Designing a minibinder against a Marinomonas MarR family regulator

The target is a MarR family winged helix-turn-helix transcriptional regulator from Marinomonas. Its binding site is mostly helical, with some loop residues, and mixes hydrophobic side chains with histidines, lysines and arginines.

Target sequence: MPTNTSLENLFHLVHALKQQMHRHIEELGLNITAMHIRTISIINDKGSCTASEVASFLQRDKAQITRLLNALIKDDLITKENNPDDKRSQCLRLTDKGLHLLKQIKGIEKTIFKMMSNGMSEETLESFQQVTKQLTRNLTG

Starting binder, 82 residues: MSAEERLMKRMFLMALFDELEEQLFDAYLALAESDDDDEREKIEKRIAEIKEGQREAFKMISTKEADDDEAIERFLKKYFFN

This is the structural model for those sequences.
């Protein structure tokens, strides 16, 4: 009995989170998908990475990632720089416009987390973090 | 209808939403690569249709429409088989 309720609640939480993210991105007029966001985040977090490294991280076909990176370059969200350690490859980094976009995305995430956690104590939120981490570990193990 | 069956229908609609997200990604790539005004206009119309489908999927998941097989079939016909 509680099992059906728990899985249904989890599904609806994930659904609500996706809906909120999608709505806020649309409200900002951002013509991007989750793949754009993931790619920009990886480039920012790594500080210096190649197209092959991005494709490996995303577990996506390199040709498709190359098309995405070219589109991001065309929109002035990222740029290529020569790799002083490997002349055969170029490194990617965010432009100022790309950093601004990432800041907007992180702002949306903070807004959604504040909405989700409204009325919850710090203790409850910490318990939620530990429970969800354990549940994920049990399923991916 | 059981709670498990209701959940499975909503998981199916979410999978359809995810497929629309892949189509949207492909459409944005195509738009970035296109220089022809007529082609770009067609791609933009497709993008708008995909986004409408995503909004409809979100709505159905949140309502009892997800429990109605005929509503799910109309959604499929409209956004996947037109």
């Amino acid at each position: 009995m509680p099992t059906n309720t728990s899985l249904e609640n989890l599904f609806h939480l994930v659904h609500a989170l996706k809906q909120q993210m999608h709505r806020h991105i649309e409200e900002l007029g951002l013509n991007i998908t989750a793949m754009h966001i993931r790619t920009i985040s990886i480039i920012n977090d790594k500080g210096s990475c190649t197209a092959s490294e991005v494709a490996s991280f995303l577990q996506r076909d390199k040709a498709q990632i190359t098309r995405l990176l070219n589109a991001l370059i065309k929109d002035d969200l990222i740029t290529k720089e020569n790799n002083p350690d490997d002349k055969r490859s170029q490194c990617l980094r965010l432009t100022d416009k790309g950093l601004h976009l990432l800041k907007q995305i992180k702002g949306i995430e903070k807004t959604i987390f504040k909405m989700m956690s409204n009325g919850m104590s710090e203790e409850t939120l910490e318990s939620f973090q530990q429970v969800t981490k354990q549940l994920t570990r049990n399923l991916t193990g | 209808m059981s709670a498990e069956e209701r959940l499975m229908k909503r998981m199916f609609l979410m999978a359809l939403f995810d497929e629309l997200e892949e189509q949207l990604f492909d459409a944005y790539l195509a738009l970035a690569e296109s220089d022809d005004d007529d082609e770009r206009e067609k791609i933009e119309k497709r993008i708008a249709e995909i986004k409408e489908g995503q909004r409809e999927a979100f709505k159905m998941i949140s309502t009892k429409e997800a429990d109605d097989d005929e509503a799910i079939e109309r959604f499929l016909k409209k956004y996947f088989f037109n």

All structures and outcomes here come from computational prediction, not measurement, so real binding may differ.

The binder meets the target with two helices. On the first, L7, R10, M11 and M14 gather around the target's F11, while F17 lies against the target's K18 and H22. Farther along, F25, Y28 and L29 cover a target surface that includes T33, M35, H36 and L68, and the acidic D18, E22 and E33 pair with the target's K18, R60 and R67, respectively. The second helix brings F58 and I61 against the region around the target's H15. Each mutant is built on the current lead and compared with it, beginning with this design.

D18E, in the binder's first helix, leaves the prediction about where it was. Aspartate forms a salt bridge with the target's K18, and glutamate does the same, so this pairing seems to tolerate an extra methylene. The binder's K51 also picks up a salt bridge to the target's E26, with no net benefit. D18 stays.

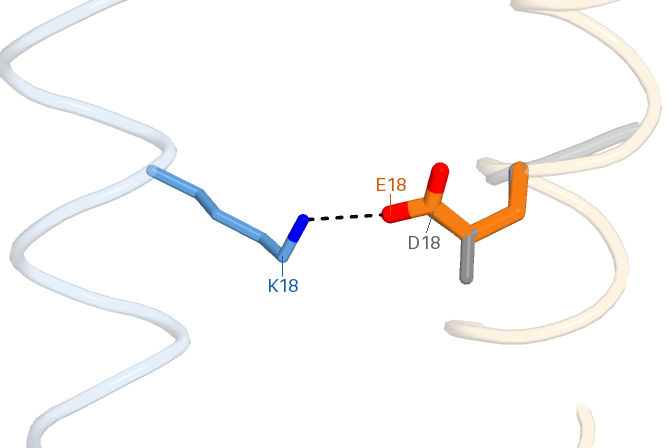
Binder replacement D18E beside the target's K18, with the old side chain in gray, the new one in orange and the target residue in blue. Throughout, dashed lines are the polar contacts of just the one model drawn; the text goes by what most predictions agree on, which may be fewer bonds.

L29Q, farther along that helix, comes out behind in the prediction. Leucine rests against the target's R67 and L68. Glutamine still touches R67 and adds a hydrogen bond to the target's H36, but it gives up L68, and the binder's Y28 loses contact with H36. The new polar bond probably does not repay the lost hydrophobic packing.

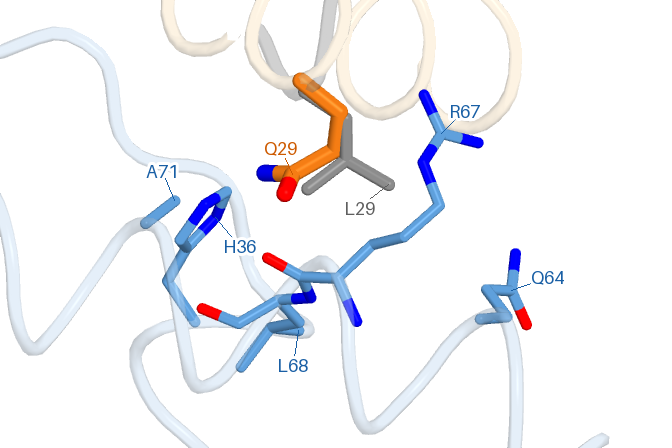
Binder replacement L29Q with the target's H36, Q64, R67, L68 and A71.

With D35E, in a binder loop, the mutant is expected to bind about as well as the current lead. Aspartate only grazes the target's K74, and glutamate finds no lasting partner, so little is at stake. The replacement is not kept.

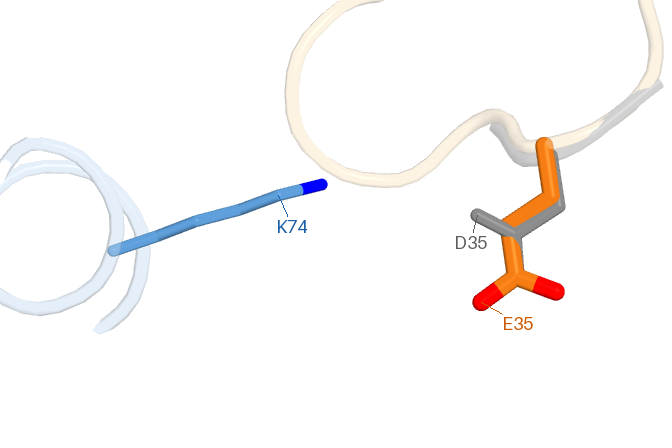
Binder replacement D35E near the target's K74.

F58W, in the second helix, comes out level in the prediction. Phenylalanine lies across the target's H15, K18, Q19 and H22, and tryptophan keeps all of these but K18. Elsewhere, the binder's K51 gains a salt bridge to the target's E26, while its E21 loses a hydrogen bond to the target backbone at A34. The surface apparently accepts a larger ring without rewarding it, and F58 remains.

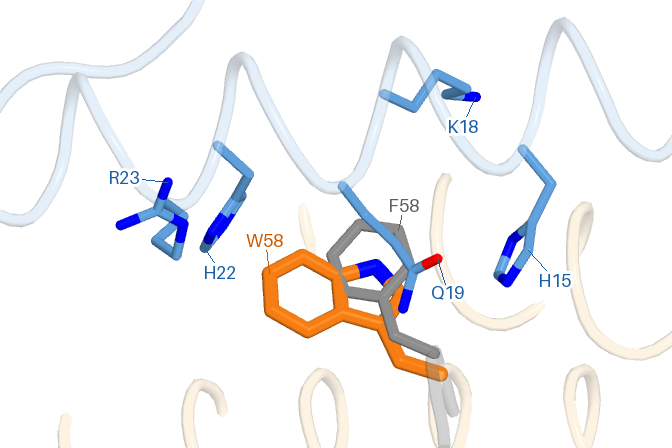
Binder replacement F58W with the target's H15, K18, Q19 and H22.

Y28A, in the first helix, makes little difference to predicted binding. Tyrosine covers the target's N31, I32, T33 and H36, whereas alanine only brushes T33 and H36. The contacts do not explain why losing so much packing costs so little, a reminder that a well-placed ring need not be essential. The current lead keeps its tyrosine.

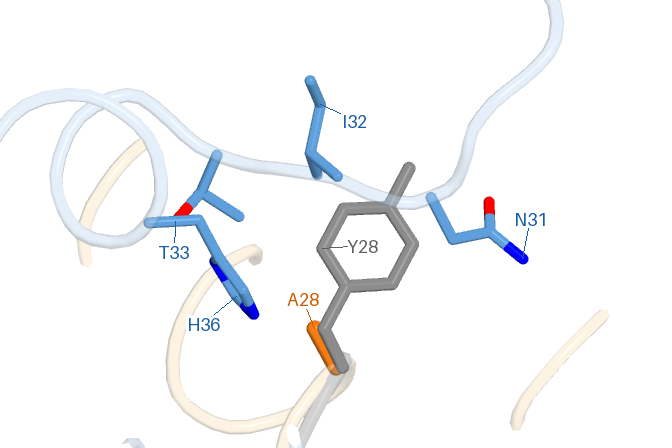
Binder replacement Y28A beside the target's N31, I32, T33 and H36.

The L29D mutant is expected to be a much weaker binder. Aspartate makes a salt bridge with the target's R67, but the leucine's packing against R67 and L68 is gone. Its neighbours suffer too: the binder's Y28 loses the target's I32 and H36, and its A32 loses a backbone hydrogen bond to the target's K74. As with glutamine, a polar group seems a poor substitute beside L68, and a short charged one may be especially costly to strip of water.

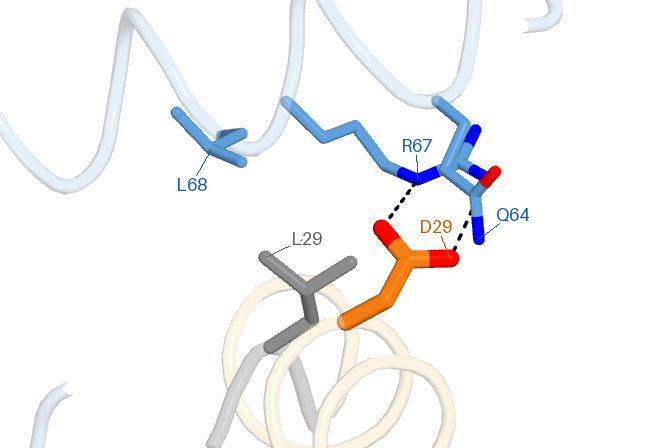
Binder replacement L29D with the target's Q64, R67 and L68.

Q54R, in the second helix, falls behind in the prediction. Glutamine makes only glancing contact with the target's H22, while arginine hydrogen bonds to it and forms a salt bridge with the target's E26. The binder's E21 does lose its bond to the target backbone at A34, but that also happens with F58W at no evident cost. The contacts give no clear reason for the decline.

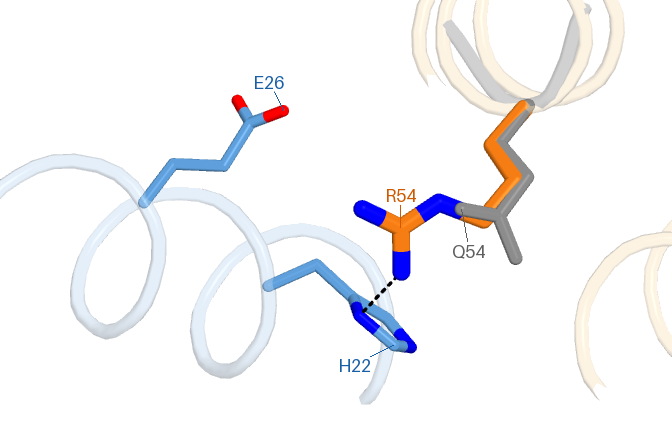
Binder replacement Q54R near the target's H22 and E26.

Together, E33Q and D35E come out far behind in the prediction. The binder's E33, late in the first helix, has a salt bridge with the target's R67. Glutamine still lies against that arginine and hydrogen bonds to it, but carries no charge. In the loop, E35 again gives up the faint contact with the target's K74. Since D35E alone is neutral, the lost charge at position 33 is the likelier cause, though an effect of the combination cannot be excluded.

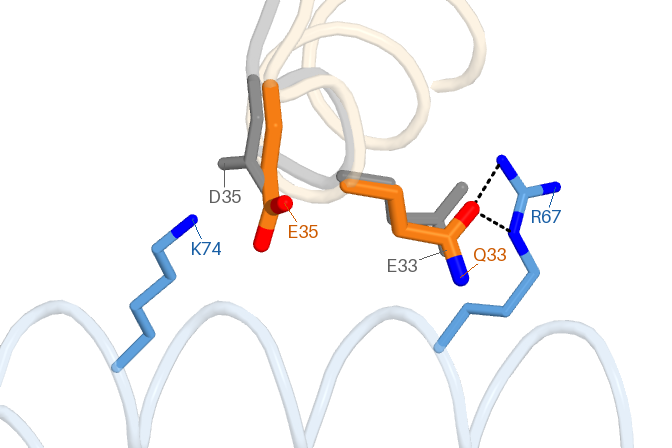
Binder replacements E33Q and D35E with the target's R67 and K74.

S62D, in the second helix, is expected to give a stronger binder. Serine hardly reaches the target's H15 and Q19. Aspartate hydrogen bonds to both and sits against H15, plausibly because its carboxylate offers acceptors within reach of these two donors, next to the patch held by the binder's F58 and I61. This mutant becomes the current lead.

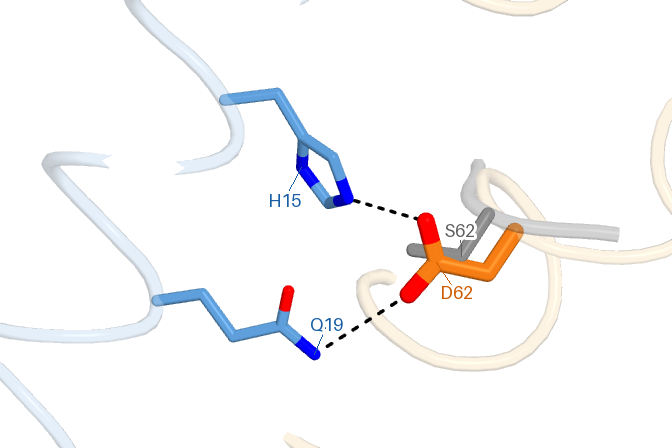
Binder replacement S62D beside the target's H15 and Q19.

Adding A30D and E49Q puts the mutant ahead in the prediction. In the first helix, A30 only skims the target's R67, whereas aspartate forms a salt bridge with it, joining the binder's E33. Position 49, in the second helix, has no persistent target contact before or after. Meanwhile, the binder's F17 regains contact with the target's K18, its Q54 hydrogen bonds to the target's H22, and its R55 loses a salt bridge to the target's E26. The new pairing with R67 is an attractive explanation, but the two replacements arrive together and neither can take sole credit. Both join D62 in the current lead.

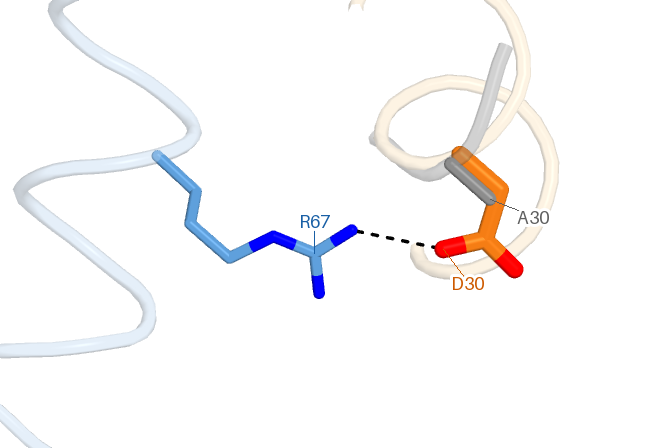
Binder replacement A30D with the target's R67.

Predicted binding holds steady with L31F, in the first helix. Leucine and phenylalanine alike make only marginal contact with the target's N31, so the ring appears to find no new surface to cover. L31 is retained.

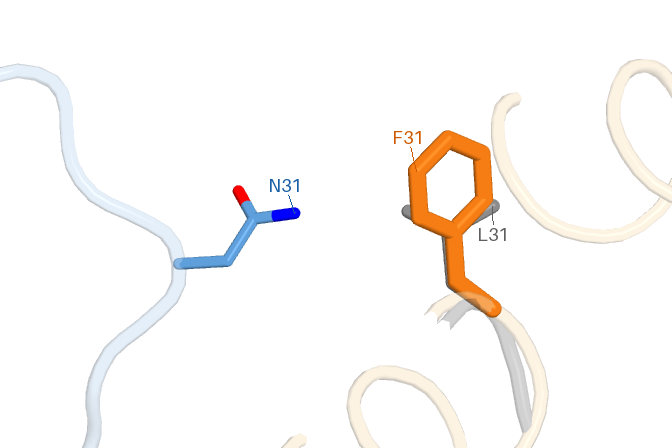
Binder replacement L31F near the target's N31.

D30A with D62S restores two starting residues, and the result is expected to be a weaker binder. Alanine gives up the salt bridge to the target's R67, and serine loses the hydrogen bonds to the target's H15 and Q19. A new backbone hydrogen bond between the binder's F58 and that histidine does not make up the difference. With Q49 still present, this supports the value of the two aspartates as a pair, without dividing it between them.

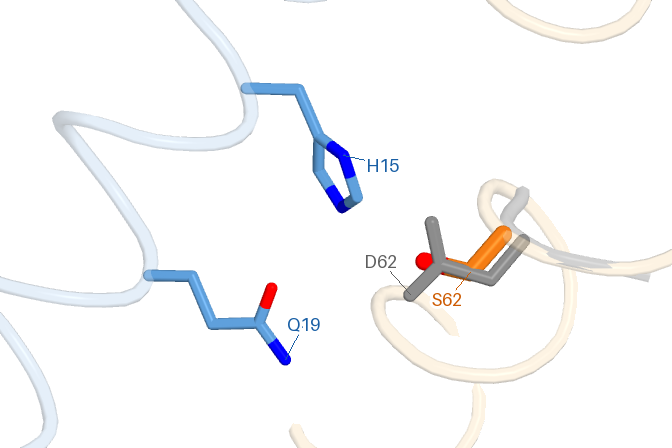
Binder replacement D62S with the target's H15 and Q19.

The mutant carrying F17Y and D30M, both in the first helix, comes out behind in the prediction. Tyrosine trades the phenylalanine's packing against the target's K18 and H22 for a hydrogen bond to H22, and the binder's Q54 goes from hydrogen bonding with that histidine to simply resting on it. Methionine scarcely contacts the target's R67 and cannot replace the salt bridge. Either replacement, or both, could be responsible.

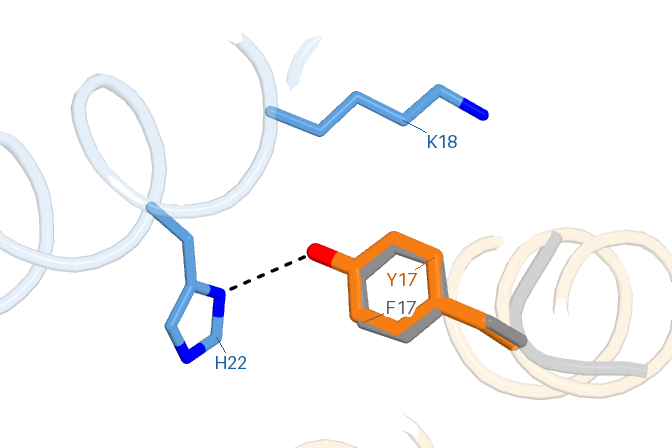
Binder replacement F17Y beside the target's K18 and H22.

A3Q, near the start of the first helix, ties with the current lead in the prediction. Glutamine settles against the target's E8, which alanine hardly reaches, and the binder's E4 gains a hydrogen bond to the target's N4. These contacts at the rim may be too exposed to add much, and A3 stays.

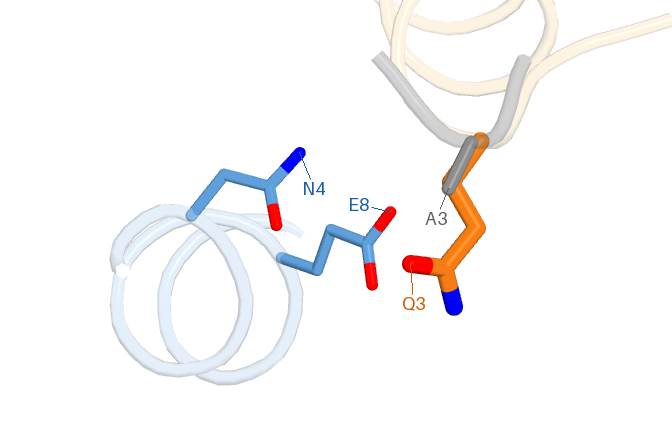
Binder replacement A3Q with the target's N4 and E8.

L29D, now made alongside D30, Q49 and D62, lands far behind in the prediction. Aspartate both lies against the target's R67 and forms a salt bridge with it, but again loses the target's L68. This time no contacts are lost elsewhere, which strengthens the inference that position 29 itself needs a hydrophobic side chain.

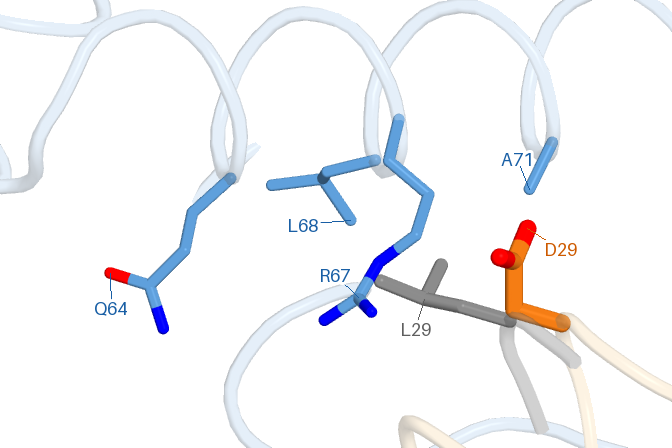
Binder replacement L29D among the target's Q64, R67, L68 and A71.

A weaker binder is expected from I61D, in the second helix. Isoleucine touches the target's F11 and H15. Aspartate keeps H15 and hydrogen bonds to the target's H12, but leaves F11. The binder's R10 also comes off F11, and its D62 loses the bond to H15, although its R6 gains a salt bridge with the target's E8. The likely cost is reduced cover for the target's aromatic ring, so the carboxylate that suits position 62 does not suit its neighbour.

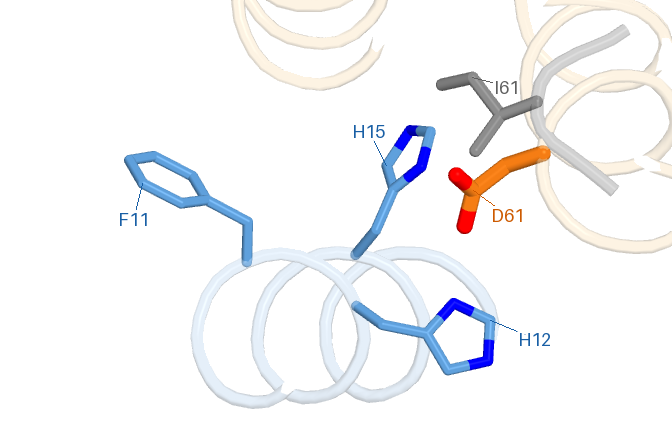
Binder replacement I61D with the target's F11, H12 and H15.

F25M, in the first helix, is expected to bind much like the current lead. Phenylalanine contacts the target's M35, H36, Q64 and L68. Methionine keeps only M35 and Q64, and the binder's Y28 loses H36 as well. A flexible hydrophobic chain apparently fills enough of this space, but it offers no advantage, so F25 remains.

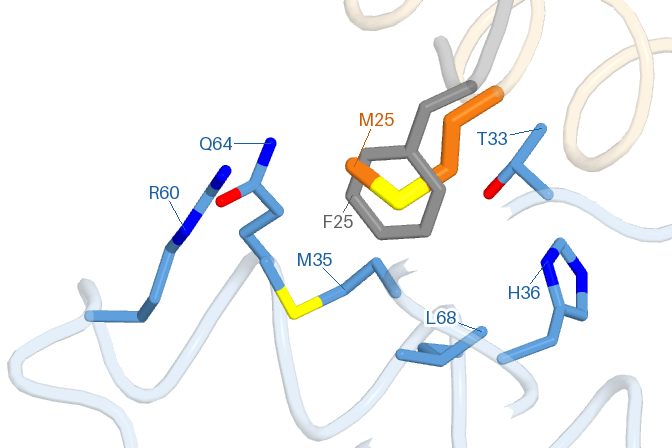
Binder replacement F25M among the target's M35, H36, Q64 and L68.

F17M, in the same helix, trails the current lead in the prediction. The phenylalanine ring lies against the target's K18 and H22, while methionine holds no consistent contact with the target. Hydrophobicity alone seems insufficient here, perhaps because a flat ring better spans the lysine's aliphatic chain and the histidine.

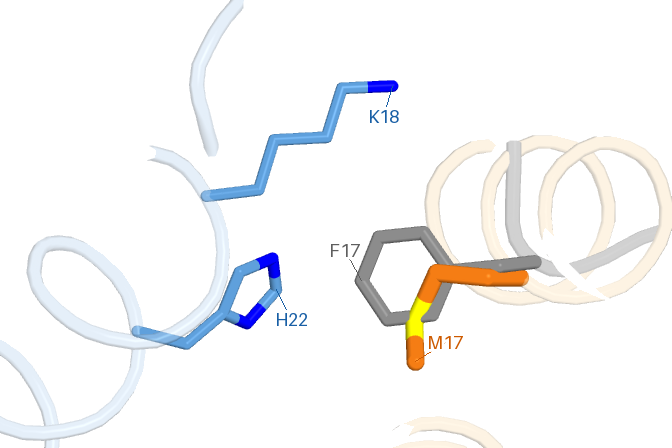
Binder replacement F17M near the target's K18 and H22.

The best design overall carries A30D, E49Q and S62D. It comes out ahead of the starting binder in the prediction, and its interface is modelled with confidence.

Final binder sequence: MSAEERLMKRMFLMALFDELEEQLFDAYLDLAESDDDDEREKIEKRIAQIKEGQREAFKMIDTKEADDDEAIERFLKKYFFN

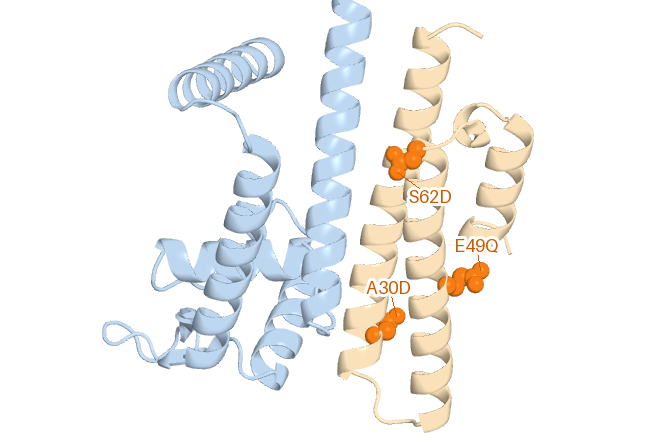
The whole final complex, with the target in pale blue, the binder in pale orange and the side chains changed by A30D, E49Q and S62D as orange spheres.

For this target, the predictions favor hydrophobic packing with acidic side chains placed beside it. On the binder, that means leucine at 29 against the target's R67 and L68, phenylalanine at 17 against its K18 and H22, and isoleucine at 61 against its F11 and H15. The binder's L7, R10, M11 and M14 complete the cover of F11, though their importance is untested. Aspartate at binder position 62, bonding to the target's H15 and Q19, is the clearest single gain. Acids at binder positions 30 and 33, both facing the target's R67, also appear favored, on the less direct evidence of paired replacements.

The predictions tolerate glutamate at binder position 18, methionine at 25, alanine at 28 and tryptophan at 58, each taken singly, and show no gain from larger side chains at 3, 31 or 35. They argue against polar or charged residues at 29, aspartate at 61, methionine at 17 and arginine at 54. Above all, they favor adding a polar bond where a small side chain falls short of its partner, and disfavor obtaining one at the expense of the packing at 29 or 61.